# Side-chain replacements in a nanobody against a Herbidospora hydrolase

The site on this alpha/beta fold hydrolase from Herbidospora posed a mixed chemical problem. Its helices and loops present aromatic and aliphatic side chains alongside charged and polar ones, so a binder has to cover greasy surface without stranding groups that need water or a hydrogen-bond partner.

Target sequence: MMITTSRDGTTLAYDRVGEGPPVIVVLGVFNERAAGLPLAEALADHFTVFVYDRRGRGGSGEVALPYRIADEVDDLKAMIEAAGGEAAVFGYSSGGLLALKALLDGARITRLALYEPPYQNENPSPADHAGHLTELVSQGRREEAVEYFQLKIIGMPPHMVEEAKNAPFWRRLEALAPSSVYDALLVTDRELPDQLAALRPPPTLVLDGAASPDRLRGMVGALGTAVAGAHVVALDGQTHTIDPEVTGPIVRAFFTG

Starting nanobody (VHH): DVQLVESGGGLVQAGGSLRLSCAASGFNSSDPGEYWGRQAPGKGREWVSGIDVLYGDTAYAKSVKGRFTISRDNAKNTLYLQMNNLKPEDTALYYCARGYFIIMLHLYWGQGTQVTVSS

Computed backbone of the complex, before any changes:
């Protein structure tokens, strides 16, 4: 475990594997850096891969109040500096939306790969999801915060949410609930569509799991249209879970260039 | 392709034991969890036991805790359920499931293996 420091002094814990040009993995909601290691190992023969805990997770420092996406953008910029000043970025799910926000703020991203980013381009909910999550977390109501995210933001069926409470990982989800507010801000960001319209992005790959739910596939396709010149690749048989045996070779080829 | 193949079911007397296996192919694990469920005749699906692949944590439904043990052989990519002190109410079609079930966006299920416990 290695550390670096973000602009506001927050500690960022990360793992570094492999040798070669730098790649940073940016994870989604409820992920700690261990979730990114299988993909990182699949890339390690060709790249130096950095996988970090986003703030409020694992070995990294606490969330900052008030919650701002800009703080997580600064975190990714600090990771890019730790990687040598520029890097390719692989963004998983909402981590892909974070990577796009960083790019819009001038982060030095040389190539961008996005795995099933949940981009919402129309029909915004009138609900203030991030505000509600913030209230629950501030009151120590972490079980309710996780349930809210699963029910209202992800759209999970209620019986699946009840089953998740029995799972061995449930206590870890509660520990990560404060950090989930950042993901709620990312997935409900109403300014992102207009910002992407003006973006001149680096080479961009968008990975679409062909076996994922239609709603998620629609969001992924919409992002592929919104990012100028993006190459959308449908992965037969794949879902929101990354299979490094399928995704690794594709991402490796794309990042090589 | 993700494929899950359950085996080890059968007919057993009450108080007996069975060991279920679930062989998985088609993905390397970055998935945080694997799990056993069951469906008795005329009832809905019931969660039985789960294991966190990344951290090794286990959890059990109250109805089976102390009698069932979930385990995994990472080298064989195989999930096991050791079932001891079986009762007639454990009679069900048992399924393994794998997927990103932290957010339950997609689960793969096998065809299931029948366990029948006679009195």
């Amino acid at each position: 475990m290695m550390i670096t420091t973000s602009r506001d002094g927050t500690t960022l814990a990360y793992d570094r594997v492999g040798e070669g040009p730098p790649v940073i993995v940016v994870l989604g909601v409820f992920n700690e850096r261990a979730a990114g290691l299988p993909l990182a190992e699949a890339l390690a023969d060709h790249f130096t891969v950095f996988v970090y805990d986003r703030r409020g997770r694992g070995g990294s420092g606490e969330v900052a109040l008030p919650y701002r996406i800009a703080d997580e953008v600064d975190d990714l910029k600090a990771m890019i500096e730790a990687a040598g000043g520029e890097a390719a970025v692989f963004g998983y799910s909402s981590g892909g939306l974070l990577a796009l926000k960083a790019l819009l703020d001038g982060a030095r991203i040389t190539r961008l790969a996005l795995y099933e980013p949940p981009y919402q381009n129309e029909n915004p909910s009138p609900a203030d999801h991030a505000g509600h999550l913030t209230e629950l977390v501030s009151q120590g109501r972490r079980e309710e915060a996780v349930e809210y995210f699963q029910l209202k933001i992800i759209g999970m069926p209620p019986h699946m949410v009840e089953e998740a409470k029995n799972a061995p990982f449930w206590r870890r989800l509660e520990a990560l609930a404060p950090s989930s507010v950042y993901d709620a801000l990312l997935v409900t960001d109403r300014e992102l569509p207009d910002q992407l319209a003006a973006l001149r992005p680096p080479p961009t790959l968008v990975l679409d799991g062909a076996a994922s739910p239609d709603r998620l596939r629609g969001m992924v396709g919409a992002l592929g249209t919104a990012v100028a010149g993006a190459h959308v690749v449908a992965l037969d048989g794949q879902t929101h879970t990354i299979d490094p045996e399928v995704t690794g070779p594709i991402v490796r080829a794309f990042f090589t260039g | 392709d993700v494929q899950l193949v359950e085996s080890g079911g059968g007919l057993v007397q009450a108080g007996g034991s069975l060991r279920l296996s679930c062989a998985a192919s088609g993905f390397n694990s970055s998935d945080p969890g694997e799990y056993w469920g069951r469906q008795a005749p005329g009832k809905g699906r019931e969660w039985v036991s789960g294991i966190d692949v990344l951290y090794g944590d286990t959890a059990y439904a109250k109805s089976v805790k102390g009698r069932f043990t979930i385990s995994r052989d990472n080298a064989k990519n195989t999930l096991y359920l050791q079932m001891n002190n079986l009762k007639p109410e454990d009679t069900a079609l048992y399924y393994c499931a794998r997927g990103y079930f932290i957010i339950m966006l997609h689960l793969y299920w096998g065809q299931g293996t029948q366990v029948t416990v006679s009195s």

All structures and outcomes here were computed, and none was tested experimentally. Numbering is sequential along each chain and follows no antibody scheme. Each variant was compared with the template, meaning the best design at that point.

## p.His106Thr

The binder's His106, in CDR3, rested against target Thr239. With p.His106Thr, predicted binding weakened. The variant could not be placed reliably, so its contacts were unknown, though threonine may have been too short to cover the same surface.

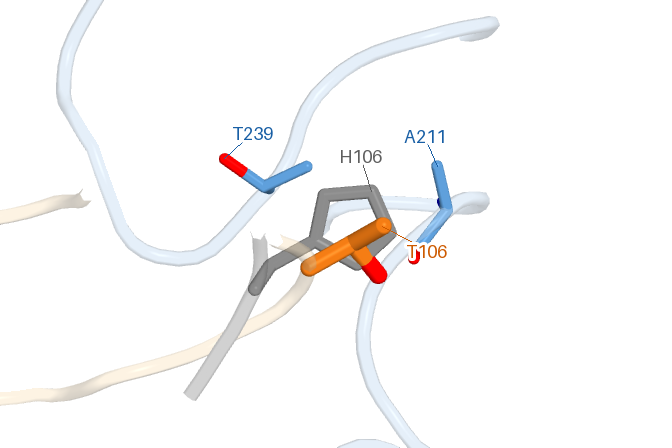
p.His106Thr overlaid on the template's pose, with the old side chain gray, the new one orange, and target Ala211 and Thr239 blue. These views use one predicted model apiece and draw its polar contacts as dashes; some don't hold up in repeat predictions, and the text doesn't count them.

## p.Gly99Glu

Gly99 in CDR3 had no consistent contact with the target. My read of the prediction for p.Gly99Glu was a probable loss in affinity. No dependable pose emerged. The loop may need glycine's flexibility or small size here.

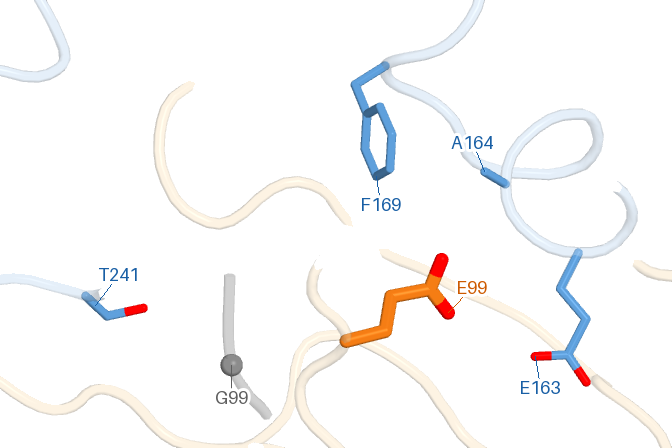
p.Gly99Glu overlaid on the template's pose, with target Glu163, Ala164, Phe169 and Thr241.

## p.Leu54Met

Leu54 in CDR2 lay against Ala35 in a target helix. In comparison to the template, the binder carrying p.Leu54Met showed a predicted loss of affinity. Its placement was uncertain. Methionine is also hydrophobic, so leucine's branched, less flexible shape perhaps mattered.

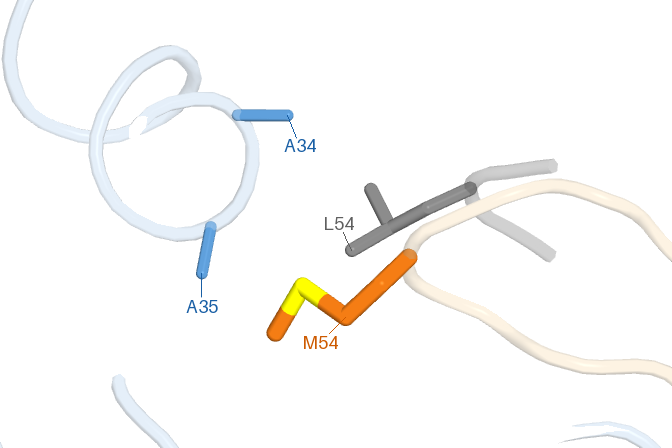
p.Leu54Met with target Ala34 and Ala35.

## p.Asp52Leu

Asp52 in CDR2 touched target Pro168 and formed a salt bridge with Arg172. When p.Asp52Leu was tried, modelled binding dropped. The new geometry was unresolved, but leucine cannot pair with arginine's charge, which plausibly accounted for the loss.

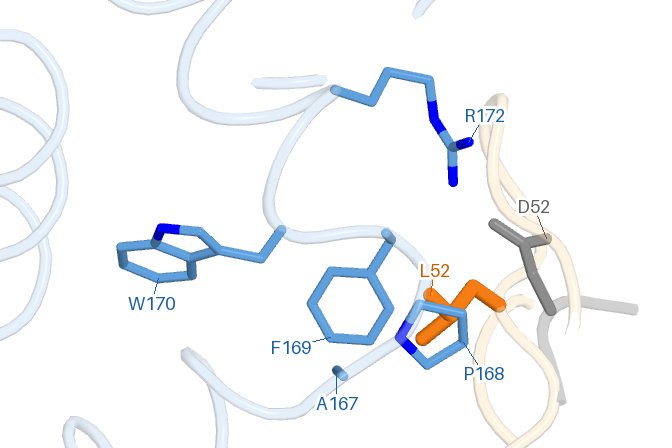
p.Asp52Leu overlaid on the template's pose, with target Pro168, Phe169 and Arg172.

## p.Asp57Phe

Asp57 in CDR2 only grazed target Pro168 and Arg172. With p.Asp57Phe, computed binding weakened. There was no trustworthy pose to inspect. An acid near arginine may help even without close contact, because charges attract over a distance.

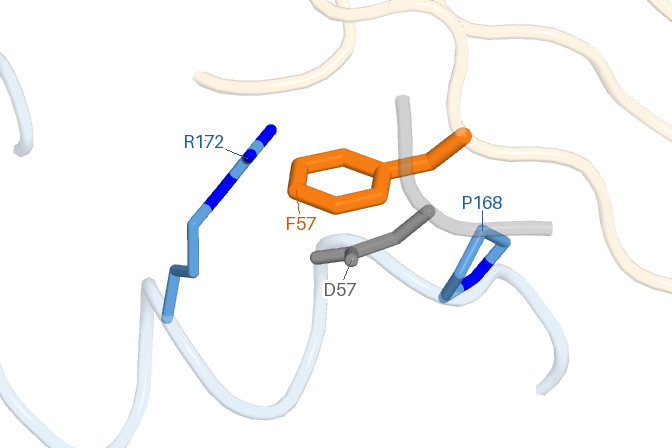
p.Asp57Phe with target Pro168 and Arg172.

## p.Leu105Pro

Leu105 in CDR3 made no lasting contact with the target. I read the prediction for p.Leu105Pro as a probable gain in affinity, and this variant became the template. Pro105 settled against target Met156, Pro157 and Met160. Its nonpolar ring suited that patch, and its restricted backbone may also have held the loop in a shape fit for binding.

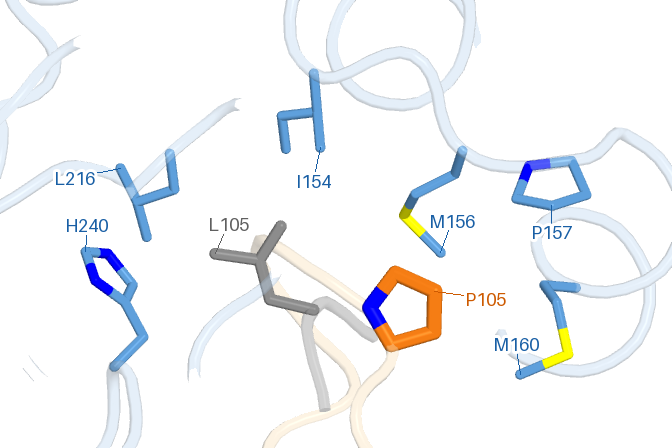
p.Leu105Pro with target Met156, Pro157 and Met160.

## p.Tyr55Thr

Tyr55 in CDR2 hydrogen-bonded to target Glu32 and leaned on Arg172. Compared with the template, the binder carrying p.Tyr55Thr showed a large predicted loss of affinity. No reliable arrangement was found. Threonine has a hydroxyl too, but probably lacked the reach and flat surface to serve both partners.

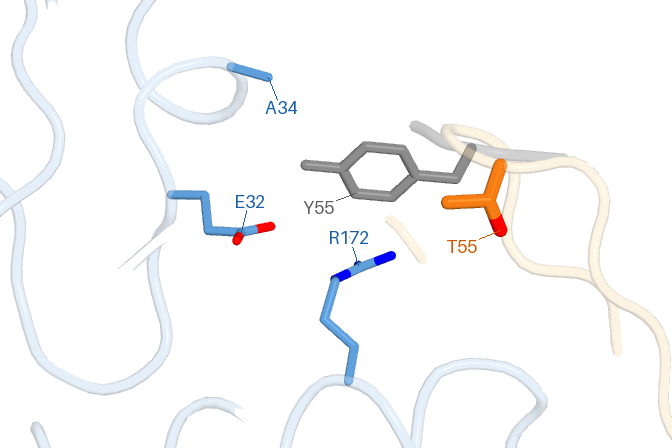
p.Tyr55Thr with target Glu32, Ala34 and Arg172.

## p.Ser29Asp

Ser29 in CDR1 had no regular partner on the target. When p.Ser29Asp was tried, binding fell, per the model. The variant's pose was uncertain, and the contacts offered no explanation.

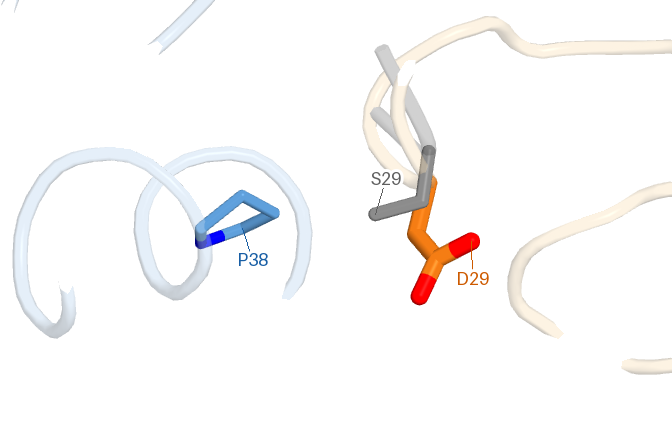
p.Ser29Asp with target Pro38.

## p.Asp57Met

In this template, the binder's Asp57 sat against target Pro168. With p.Asp57Met, predicted binding weakened sharply. The complex could not be modelled with confidence. Both hydrophobic replacements here removed a negative charge near target Arg172, a possible common cause.

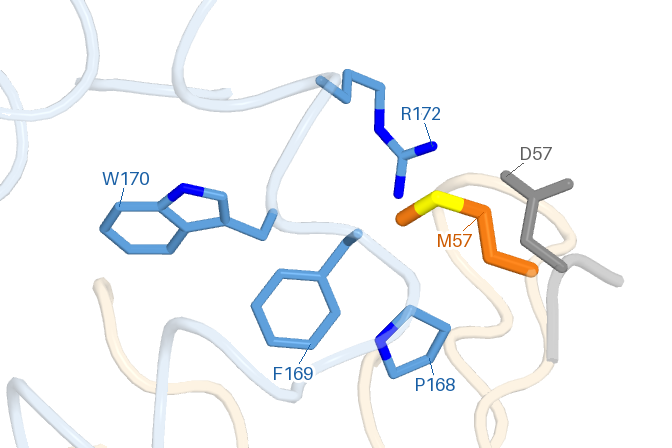
p.Asp57Met overlaid on the template's pose, with target Pro168, Phe169, Trp170 and Arg172.

## p.Met104Tyr

Met104 in CDR3 contacted target Pro213 and Leu216. My read of the prediction for p.Met104Tyr was a large gain in affinity, and the replacement was carried forward. Tyr104 kept Leu216 and engaged target Ile154 and His240, suggesting that a broad, rigid ring filled this space better than a flexible chain. Elsewhere, binder Tyr55 gained contact with target Ala34 and binder Phe101 with Ala167, while binder Tyr108 left Thr239.

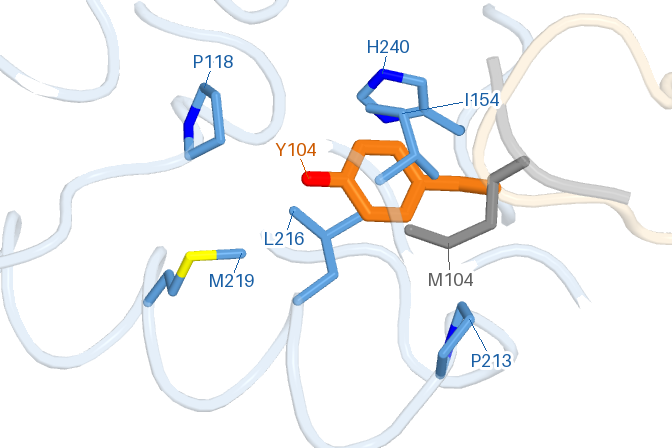
p.Met104Tyr with target Ile154, Pro213, Leu216 and His240.

## p.Tyr104Asn

The binder's Tyr104 lay among target Ile154, Leu216 and His240. Relative to the template, the binder carrying p.Tyr104Asn showed a large computed loss of affinity. Asn104 hydrogen-bonded to target Thr241, apparently poor compensation for the ring's packing. Binder Ser30 and Phe101 also lost their respective contacts with target Pro38 and Ala167, and binder Ile102 lost its backbone hydrogen bond to Gln150.

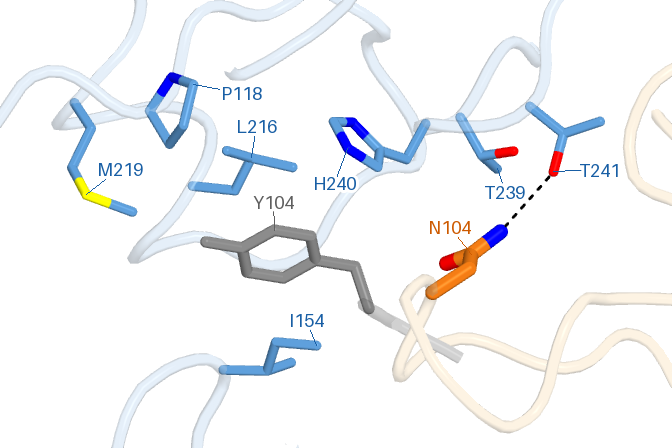
p.Tyr104Asn with target Ile154, Leu216, His240 and Thr241.

## p.Tyr55Phe

The binder's Tyr55 hydrogen-bonded to target Glu32 and touched Ala34 and Arg172. When p.Tyr55Phe was tried, modelled binding dropped. Phe55 retained both packing contacts but not the hydrogen bond, and binder Leu54 came away from target Ala35. Since only the hydroxyl was removed, its bond to the carboxylate probably contributed.

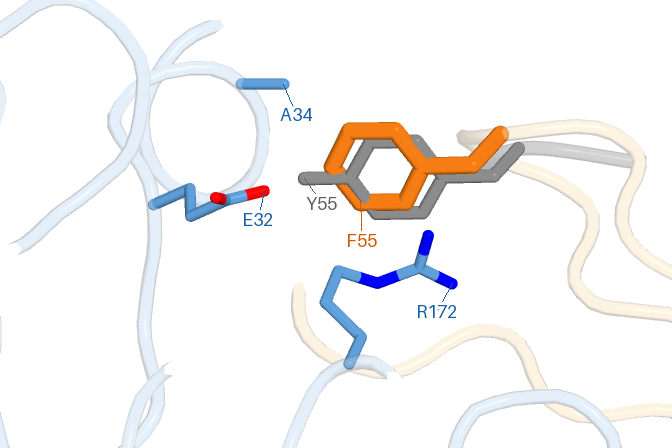
p.Tyr55Phe with target Glu32, Ala34 and Arg172.

## p.Tyr55Asn

The template's Tyr55 still spanned target Glu32, Ala34 and Arg172. With p.Tyr55Asn, predicted binding weakened greatly. Asn55 merely brushed Arg172, binder Asp57 lost a salt bridge to that arginine, and binder Leu54 lost target Ala35. Set beside the smaller penalty for phenylalanine, this suggested that the ring mattered in addition to the hydroxyl.

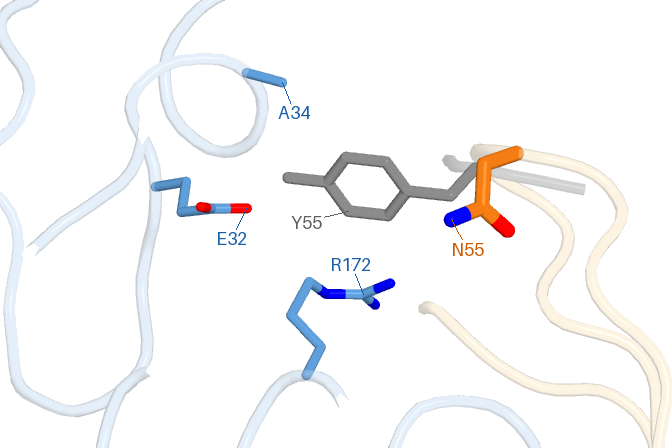
p.Tyr55Asn with target Glu32, Ala34 and Arg172.

## p.Tyr100Asp

Tyr100 in CDR3 made only glancing contact with target Asn31, Tyr92 and Thr241. I read the prediction for p.Tyr100Asp as a probable gain in affinity, and the variant became the template. Asp100 hydrogen-bonded to Thr241, so a short acceptor seemingly suited this loop better than a loosely held ring. The gain came although binder Ser30, Leu54 and Tyr55 lost packing against target Pro38, Ala35 and Ala34, respectively.

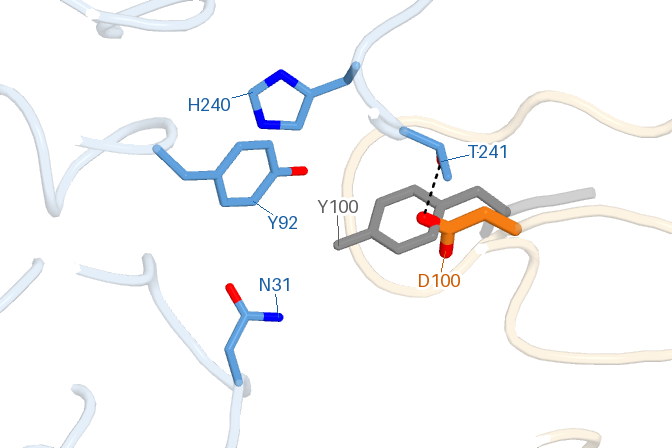
p.Tyr100Asp with target Asn31, Tyr92, His240 and Thr241.

## p.Ile103Gly

Ile103 in CDR3 nestled among target Val29, Phe30, Ile154 and His240. Against the template, the binder carrying p.Ile103Gly showed a large predicted loss of affinity. Gly103 scarcely reached target Ile154 and Met156, probably leaving a hydrophobic hollow unfilled and the loop looser. Neighbouring contacts shifted too: the backbone hydrogen bond to target Gln150 passed from binder Ile102 to Phe101, which lost target Glu163 and Ala167.

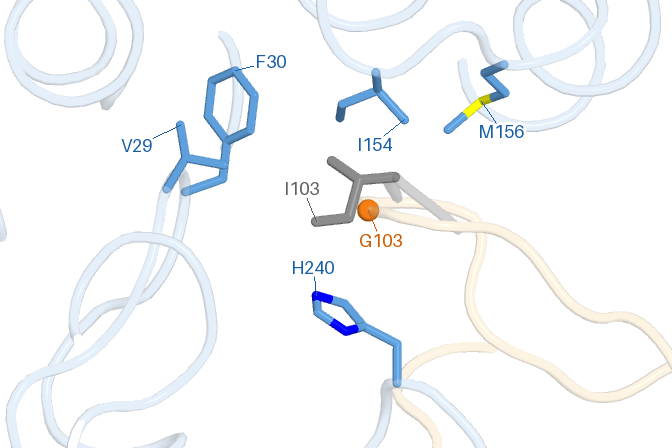
p.Ile103Gly with target Val29, Phe30, Ile154 and His240.

## p.Tyr104Asn alongside Asp100

In the template containing Asp100, Tyr104 still contacted target Ile154, Leu216 and His240. When p.Tyr104Asn was tried here, binding fell steeply, per the model. Asn104 hydrogen-bonded to target Thr239 and Thr241 and touched His240. Among other shifts, binder Asn28 lost its bonds to the backbone of target Thr241 and Ile242. In both backgrounds, new polar contacts apparently could not replace aromatic packing.

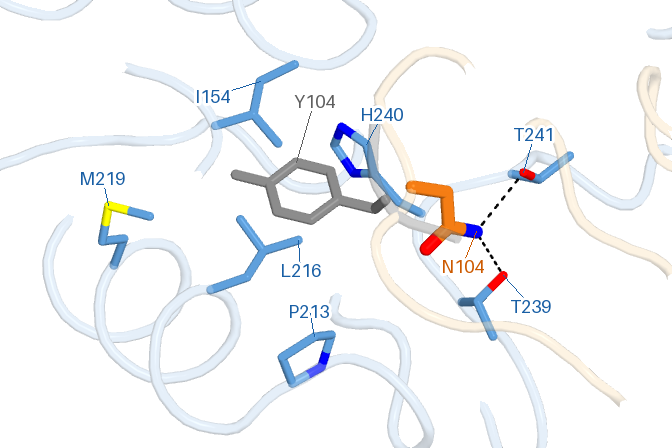
p.Tyr104Asn with target Ile154, Leu216, Thr239, His240 and Thr241.

## p.Asp31Gly

Asp31 in CDR1 lightly touched target Thr241. With p.Asp31Gly, computed binding weakened. Gly31 kept that faint contact, but binder Asn28 lost its hydrogen bonds to the target backbone. A more flexible CDR1 may have cost more than was recovered by new packing of binder Leu54, Tyr55 and Leu107 against target Ala35, Ala34 and Met160, respectively.

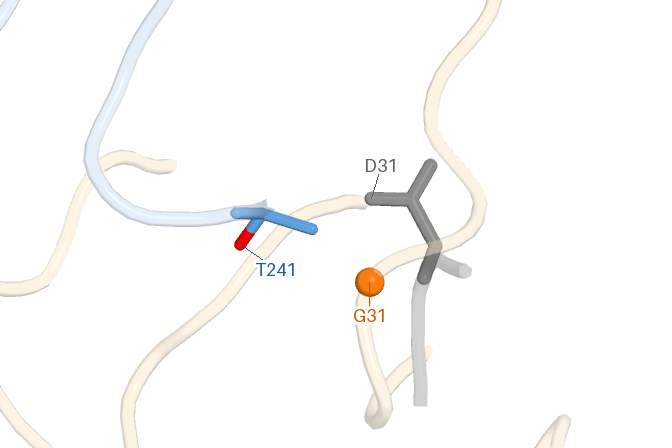
p.Asp31Gly with target Thr241.

## p.Tyr100Asp + p.Met104Tyr + p.Leu105Pro

The best design of the series combined these three CDR3 replacements. It was predicted to bind far better than the start, and its interface was modelled with confidence.

Final sequence: DVQLVESGGGLVQAGGSLRLSCAASGFNSSDPGEYWGRQAPGKGREWVSGIDVLYGDTAYAKSVKGRFTISRDNAKNTLYLQMNNLKPEDTALYYCARGDFIIYPHLYWGQGTQVTVSS

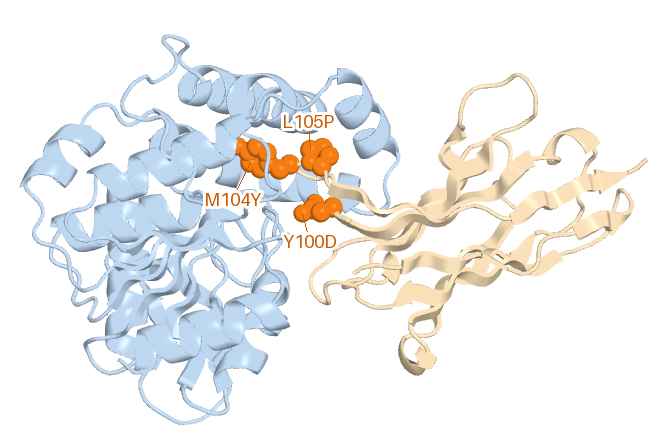
The final complex, with the target pale blue, the binder pale orange, and the side chains from p.Tyr100Asp + p.Met104Tyr + p.Leu105Pro as orange spheres.

## What this target wants from a binder

The predictions favored a hydrophobic core in CDR3: a branched aliphatic residue at 103 against target Val29, Phe30 and Ile154, tyrosine at 104 among Ile154, Leu216 and His240, and proline at 105 on Met156 and Met160. Binder Phe101 and Ile102 covered the region around target Phe169, although neither was varied.

Around that core, they favored well-placed polar groups. Binder Asp100 bonded to target Thr241, binder Asp52 paired with Arg172, and binder Tyr55 offered a ring to Arg172 and a hydroxyl to Glu32. In CDR1, Asn28 and Ser30, also unvaried, held the target backbone around Ile242.

The predictions disfavored shrinking binder positions 55, 103 or 104 and exchanging the acids at 52 or 57 for hydrophobic residues. They also preferred Leu54 and His106 to the alternatives tried. Little direct contact did not make a position free to change, since replacements at binder Ser29, Asp31 and Gly99 all lowered expected affinity.